Shaping a nanobody against a yeast GST C-terminal domain

The nanobody covered a largely hydrophobic, helical surface, bordered by loops and a few polar side chains, on the GST C-terminal domain of a putative elongation factor 1 gamma homolog from Saccharomyces cerevisiae. All structures and changes in binding here were computed, and none was measured.

Target: DFKTRADILRWESLSNSDFLNEVCEVFFPLIGVKPYNATEFKAARENVDTIVSLYEKRLKKQQYLVCDDHETLADLISAAAFSLGFISFFDETWRSKHPEVTRWFNRVIKSRFFEGEFESFKMCETEMQPIK

Starting nanobody: QVQLQESGGGLVQPGGSLRLSCAASGFTFSPHFMNWVRQAPGEGREWVSSIFSLVGRAYYADSVKGRFTIARDNVKNTLYLLMDSLKSDDTAVYYCARGDLSDVGPGFDFDSWGQGTQVTVSS

Predicted structure:
Amino acid sequence: DFKTRADILRWESLSNSDFLNEVCEVFFPLIGVKPYNATEFKAARENVDTIVSLYEKRLKKQQYLVCDDHETLADLISAAAFSLGFISFFDETWRSKHPEVTRWFNRVIKSRFFEGEFESFKMCETEMQPIK
Amino acid sequence: QVQLQESGGGLVQPGGSLRLSCAASGFTFSPHFMNWVRQAPGEGREWVSSIFSLVGRAYYADSVKGRFTIARDNVKNTLYLLMDSLKSDDTAVYYCARGDLSDVGPGFDFDSWGQGTQVTVSS
Repeated sequence: DFKTRADILRWESLSNSDFLNEVCEVFFPLIGVKPYNATEFKAARENVDTIVSLYEKRLKKQQYLVCDDHETLADLISAAAFSLGFISFFDETWRSKHPEVTRWFNRVIKSRFFEGEFESFKMCETEMQPIK
Repeated sequence: QVQLQESGGGLVQPGGSLRLSCAASGFTFSPHFMNWVRQAPGEGREWVSSIFSLVGRAYYADSVKGRFTIARDNVKNTLYLLMDSLKSDDTAVYYCARGDLSDVGPGFDFDSWGQGTQVTVSS
């Protein structure tokens, strides 16, 4: 129980800091909120994939980030961060390379915690291009 | 339906401070970005700040970093923009906006916008 809470905090922290920040460095130029810089954008894309590999590896072993049989706050916070990618640049090609994360995401967004906010959610088919 | 209503704008001298509020209704806070966007007369929209509602992580345009703070009050379902060290270049109508996770597109295509509140910084 204490170990479970510690694991929740570890995965929540990764999602809330390192992962979300790198995802936003890609997402904001894609939606035109920040100017596009090719060097920074490319680096952010690479950093996102590096971090995602940690999630993919974990989710090969169990259905949820902390527990095998149910979601925790770690899954909910992480899925919220991932949603920015799935709506904008985690396209069909990307998803085929990350099947465990994709399966996990589809499972977690059905959580009652989100109160139906994901009912209309549609993953991008083709990656958005930045406004240059 | 989602409704956003800004308030707190006004006339202020350079170096002054203002607090803008955005009362939100019609949704619970969730994995959306809540945003402040401004538009000066005769100009296009300029992004000011965003907060990722679920975790409270804030992001700022370079032009306002260190002077503006975005915050939220979960009890009142209200978004704030605390503006310090105001400059004449900050004169604009300030809008509160929400990005729908199912319909975020390029070019400030947010799904819900308030009516705006005028901020005027003049000596």

Numbering runs sequentially along each chain, without an antibody scheme. Each mutant was made from the incumbent, the best nanobody so far.

F52D/R57S/D103N scored far below the starting design, and no reliable complex emerged. Binder Arg57 had hydrogen-bonded to the backbone of target Asn16 and leaned on target Leu20, which binder Phe52 grazed. Shortening the arginine and placing a charge beside that leucine may both have hurt.

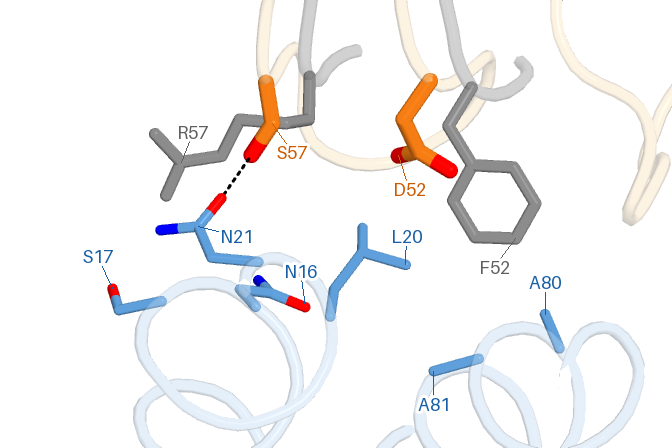
R57S/F52D near target Asn16, Leu20 and Asn21, with old side chains gray, new ones orange and target residues blue. These views use one predicted model apiece and draw its polar contacts as dashes; the discussion ignores those that don't recur across predictions.

T28K/R98Y/S102I was predicted to weaken binding. Binder Lys28 settled against target Glu117 and binder Ile102 against target Ser120 and Phe121, while position 98 stayed off the interface. These closer contacts did not explain the decline.

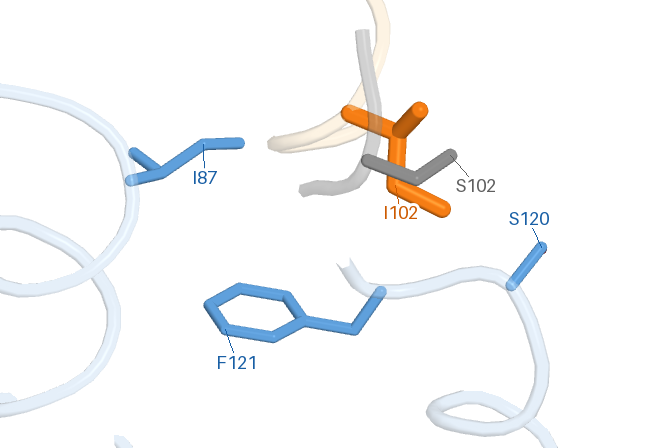
S102I beside target Ile87, Ser120 and Phe121.

S30K/F52W/S102I also scored below the incumbent. Binder Trp52 spread across target Leu20, Ala80, Ala81 and Leu84, and binder Ile102 packed as in the previous mutant. However, position 30 left target Glu117 and binder Tyr59 lost its hydrogen bond to target Asn21, possibly outweighing the added packing.

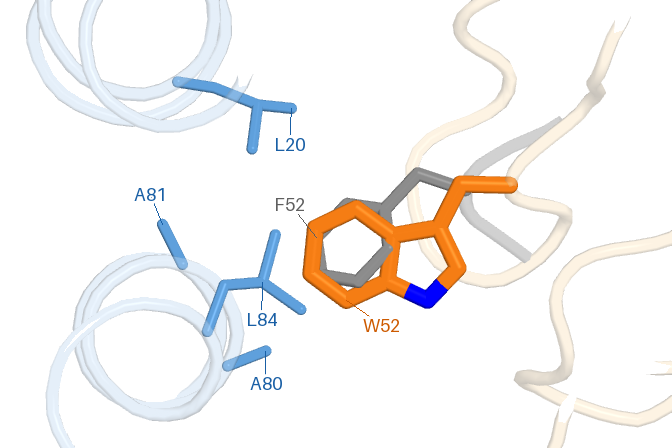
F52W among target Leu20, Ala80, Ala81 and Leu84.

With F27R/P31V/F33K, the nanobody was predicted to bind more weakly. It shifted on the surface, its Val31 meeting target Glu117 and Phe118. Binder Phe33 had rested on target Phe27, whereas lysine found no lasting partner, suggesting that a charge suited this aromatic patch poorly.

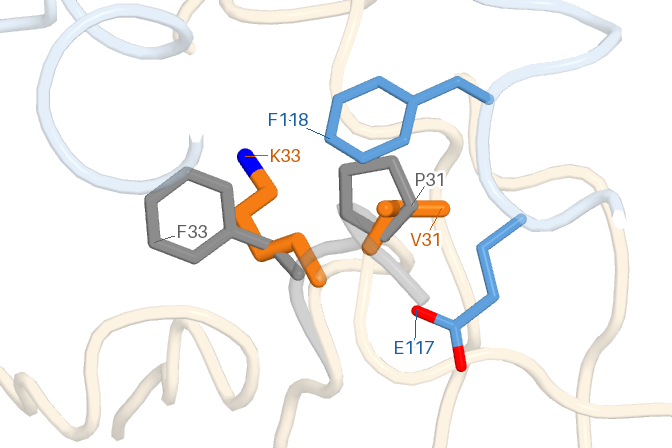
P31V/F33K near target Glu117 and Phe118, with the old binder overlaid on the new pose.

S102P/P106G/G107L scored below the incumbent. Binder Pro106 had lain against target Met128 and Ile131, and binder Gly107 had shared a backbone hydrogen bond with target Ile31. The mutant docked differently, its Leu107 against target Lys3, Ala6, Asp7 and Arg10. Moving prolines and glycines probably reshaped CDR3.

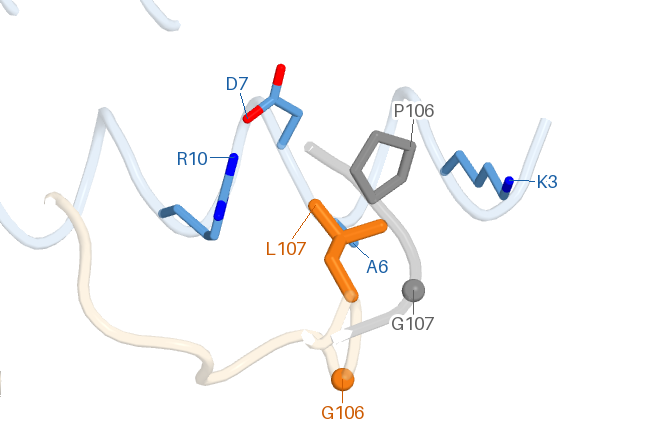
G107L/P106G with target Lys3, Ala6, Asp7 and Arg10, the old binder overlaid on the new pose.

H32Y/P106G/G107P was predicted to weaken binding greatly, and the nanobody could not be placed with confidence. Proline has no amide hydrogen to donate, which may have compromised the backbone pairing with target Ile31. The binder also gave up Pro106 and His32, the latter a hydrogen-bond partner of target Glu117.

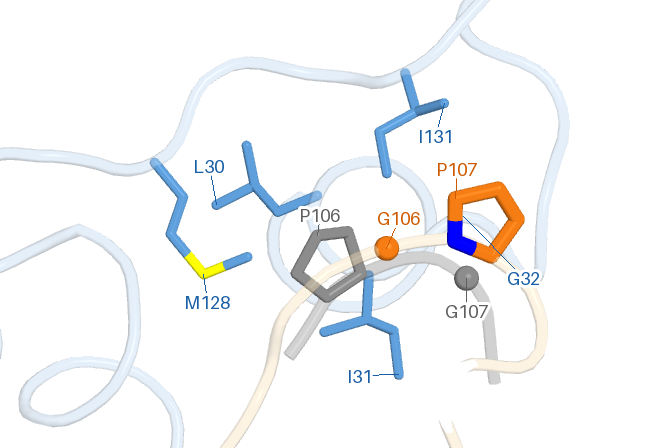
G107P/P106G near target Ile31, Met128 and Ile131.

F27L/H32F/L101D scored far below the incumbent, again without a dependable pose. Binder Leu101 had brushed target Leu84, Ile87, Phe118 and Phe121. Stripping water from an aspartate in such greasy surroundings was a plausible cost, although that swap was never tested alone.

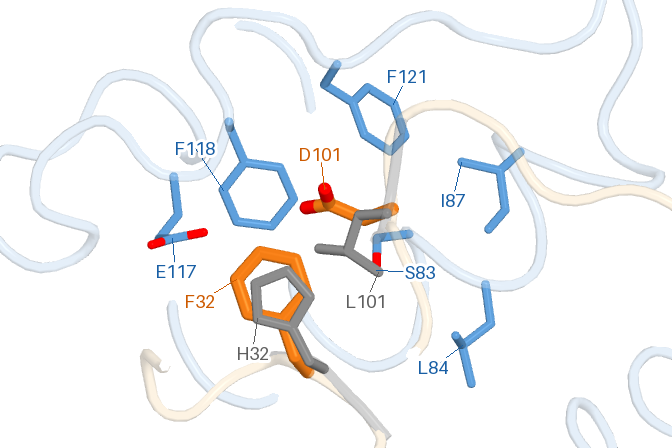
L101D/H32F with target Leu84, Ile87, Glu117, Phe118 and Phe121.

H32N/S102N/G105K was predicted to bind more tightly and became the incumbent. Binder Asn102 hydrogen-bonded to target Ser120 and the backbone of target Glu117, while packing against target Phe121. Its amide offered bonds that isoleucine could not, perhaps offsetting the one lost at position 32. Binder Lys105, like the glycine before it, only skimmed target Ile31.

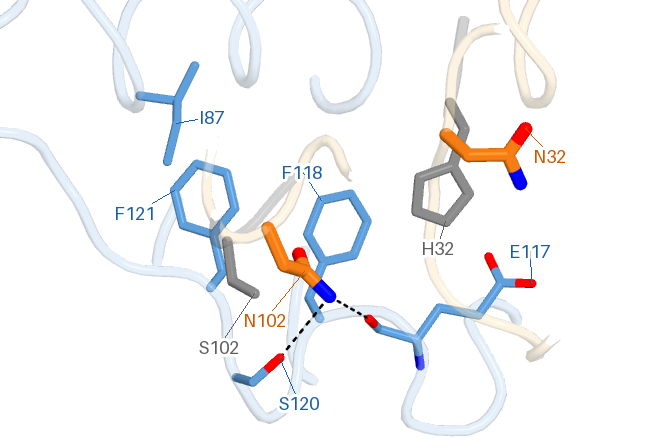
S102N/H32N near target Glu117, Ser120 and Phe121.

P31T/F52W/L101Q scored below this new incumbent. Binder Phe52 had by now engaged target Cys24, Phe27 and Phe28, which tryptophan traded for target Leu20 and Ala80. Binder Gln101 bonded to the backbone of target Glu117 but abandoned target Leu84. Nonpolar packing may have been worth more than the extra bond.

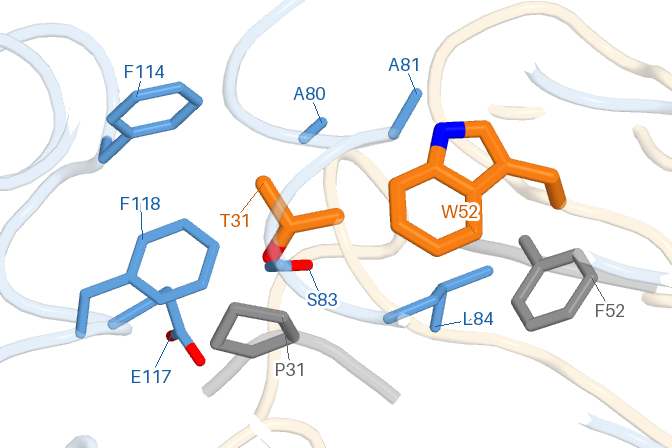
F52W/P31T with target Ala80, Leu84, Phe114 and Phe118.

F29G/N32H/F108L was predicted to strengthen binding and was carried forward. Binder Leu108 kept the phenylalanine's contact with target Val33, reached target Gly32 and added a backbone hydrogen bond to target Ile31. The smaller side chain may have let the backbones approach. The binder's restored His32 made no lasting contact, and its Gly29 only faint ones.

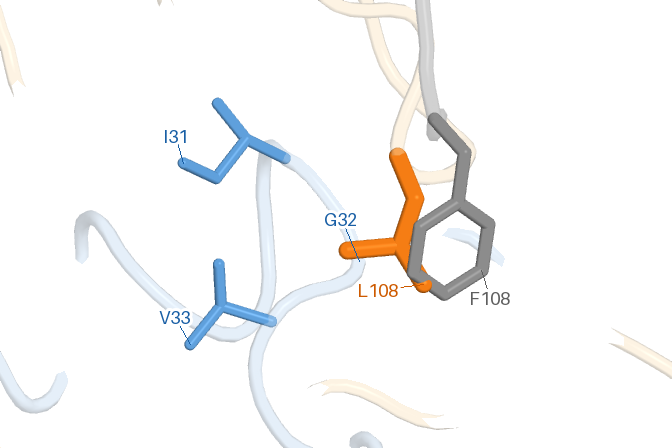
F108L beside target Ile31, Gly32 and Val33.

R57K/G99L/G107N scored above the incumbent and replaced it. Binder Lys57 let go of target Leu20 but preserved the hydrogen bonds to target Asn16 and Asn21. Binder Leu99 reached target Phe27, while binder Asn107 retained the backbone bond to target Ile31 and met target Ile131. The gain plausibly came from filling space the glycines had left empty.

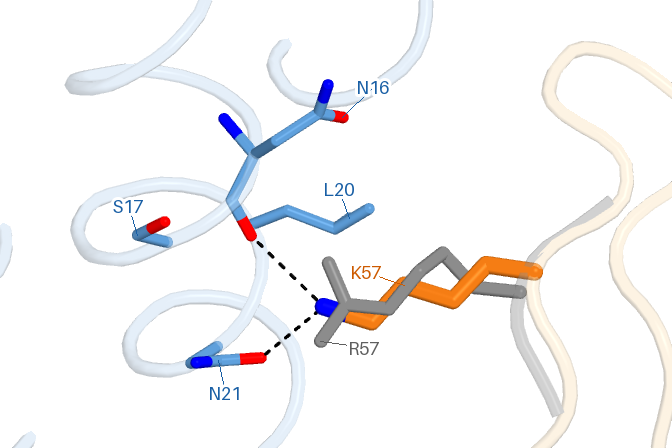
R57K near target Asn16, Leu20 and Asn21.

For G29P/S30F/F33N, predicted binding was much weaker. Binder Phe33 had nestled against target Phe27, Phe28 and Leu84, and the small, polar asparagine held none of them. Binder Phe30 found target Phe113 and binder Thr28 bonded to target Glu117, but these gains apparently could not replace the central packing.

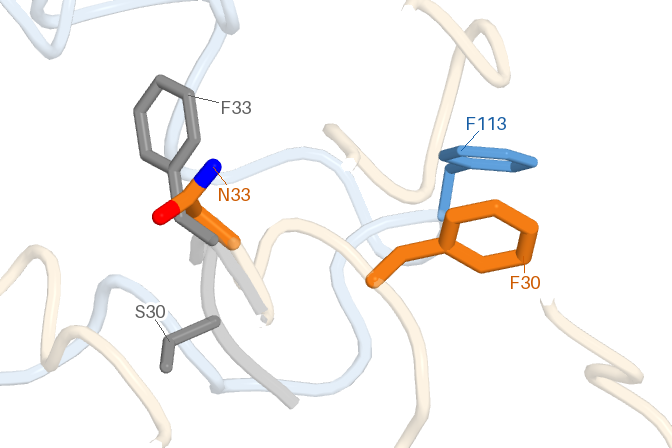
S30F/F33N with target Phe113, the old binder overlaid on the new pose.

Y59F/L101R/L108F scored far below the incumbent. Binder Phe59 still covered target Cys24 and Phe28, but binder Arg101 exchanged target Leu84 for Phe118, bringing charge to a hydrophobic area. Restoring binder Phe108 coincided with losing its backbone bond to target Ile31. Either change could have been costly.

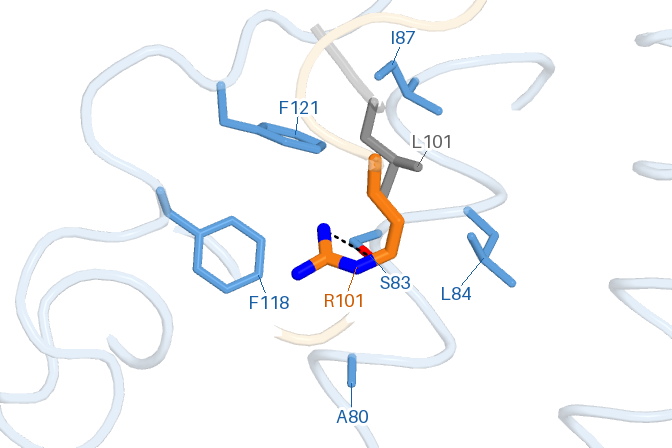
L101R among target Leu84, Ile87, Phe118 and Phe121.

F33Y/P106W/L108M was predicted to bind far more weakly. Binder Tyr33 kept the same partners, binder Trp106 lost target Met128, and binder Met108 lost target Gly32 while retaining its backbone bond. These modest differences did not account for so large a drop, though a buried hydroxyl or a looser CDR3 might have contributed.

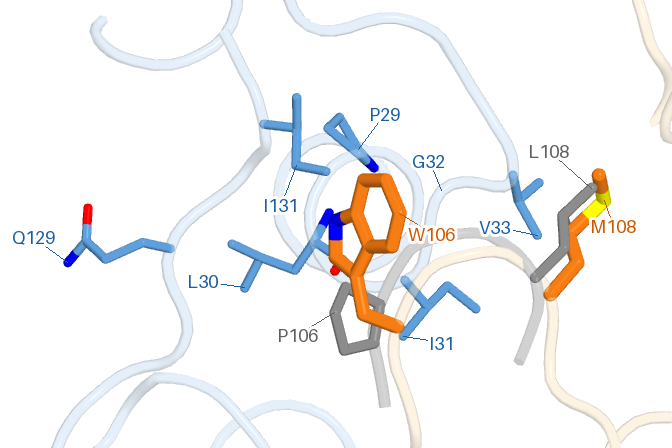
P106W/L108M near target Ile31, Gly32, Val33 and Ile131.

P106I/L108N/F110L scored below the incumbent. Binder Ile106 only grazed target Met128, binder Asn108 left target Val33, and binder Leu110 remained peripheral. Positions 107 and 108 both lost their backbone bonds to target Ile31, suggesting that the loop no longer sat snugly.

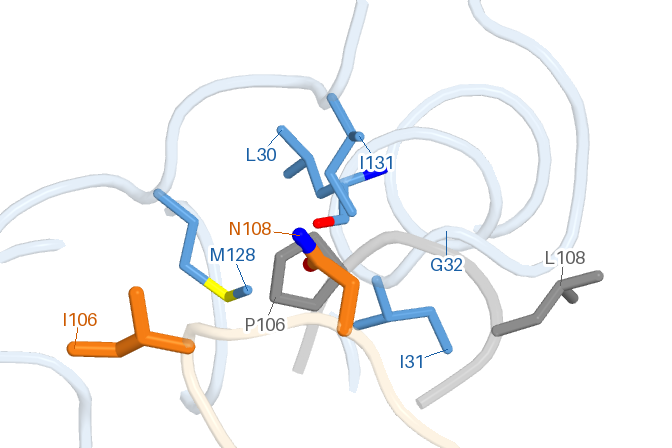
L108N/P106I with target Ile31, Gly32, Met128 and Ile131, the old binder overlaid on the new pose.

The best design carried F29G/R57K/G99L/S102N/G105K/G107N/F108L. It scored far above the start, with a confidently modelled interface.

Final nanobody: QVQLQESGGGLVQPGGSLRLSCAASGFTGSPHFMNWVRQAPGEGREWVSSIFSLVGKAYYADSVKGRFTIARDNVKNTLYLLMDSLKSDDTAVYYCARLDLNDVKPNLDFDSWGQGTQVTVSS

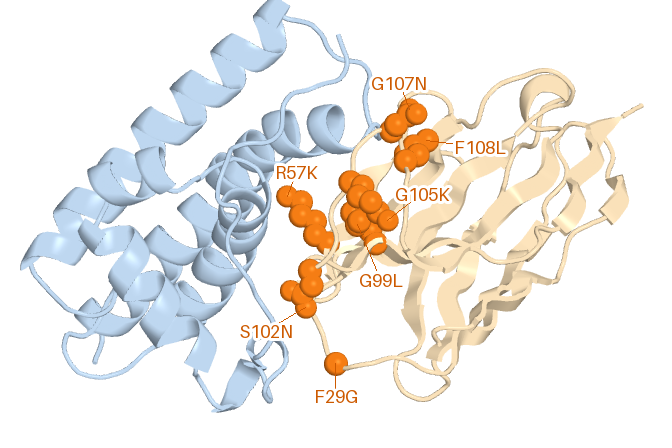
The final complex, with the target pale blue, the binder pale orange and side chains differing from the start as orange spheres.

Because swaps came in groups, preferences at single positions remained inferences. The predictions favored a nonpolar center, with binder Phe33, Phe52, Tyr59, Leu99, Leu101 and Val104 covering the area around target Phe27, Phe28 and Leu84, and binder Pro31 and Leu54 meeting target Phe118. Polar side chains suited the rim: binder Lys57 by target Asn16 and Asn21, and binder Asn102 by target Ser120.

They also favored binder Pro106 against target Met128 and Ile131, followed by asparagine and leucine whose backbones paired with target Ile31. Designs fared worse when they replaced binder Phe33 or Pro106, put tryptophan or aspartate at 52, placed isoleucine at 102, or made position 101 polar or charged.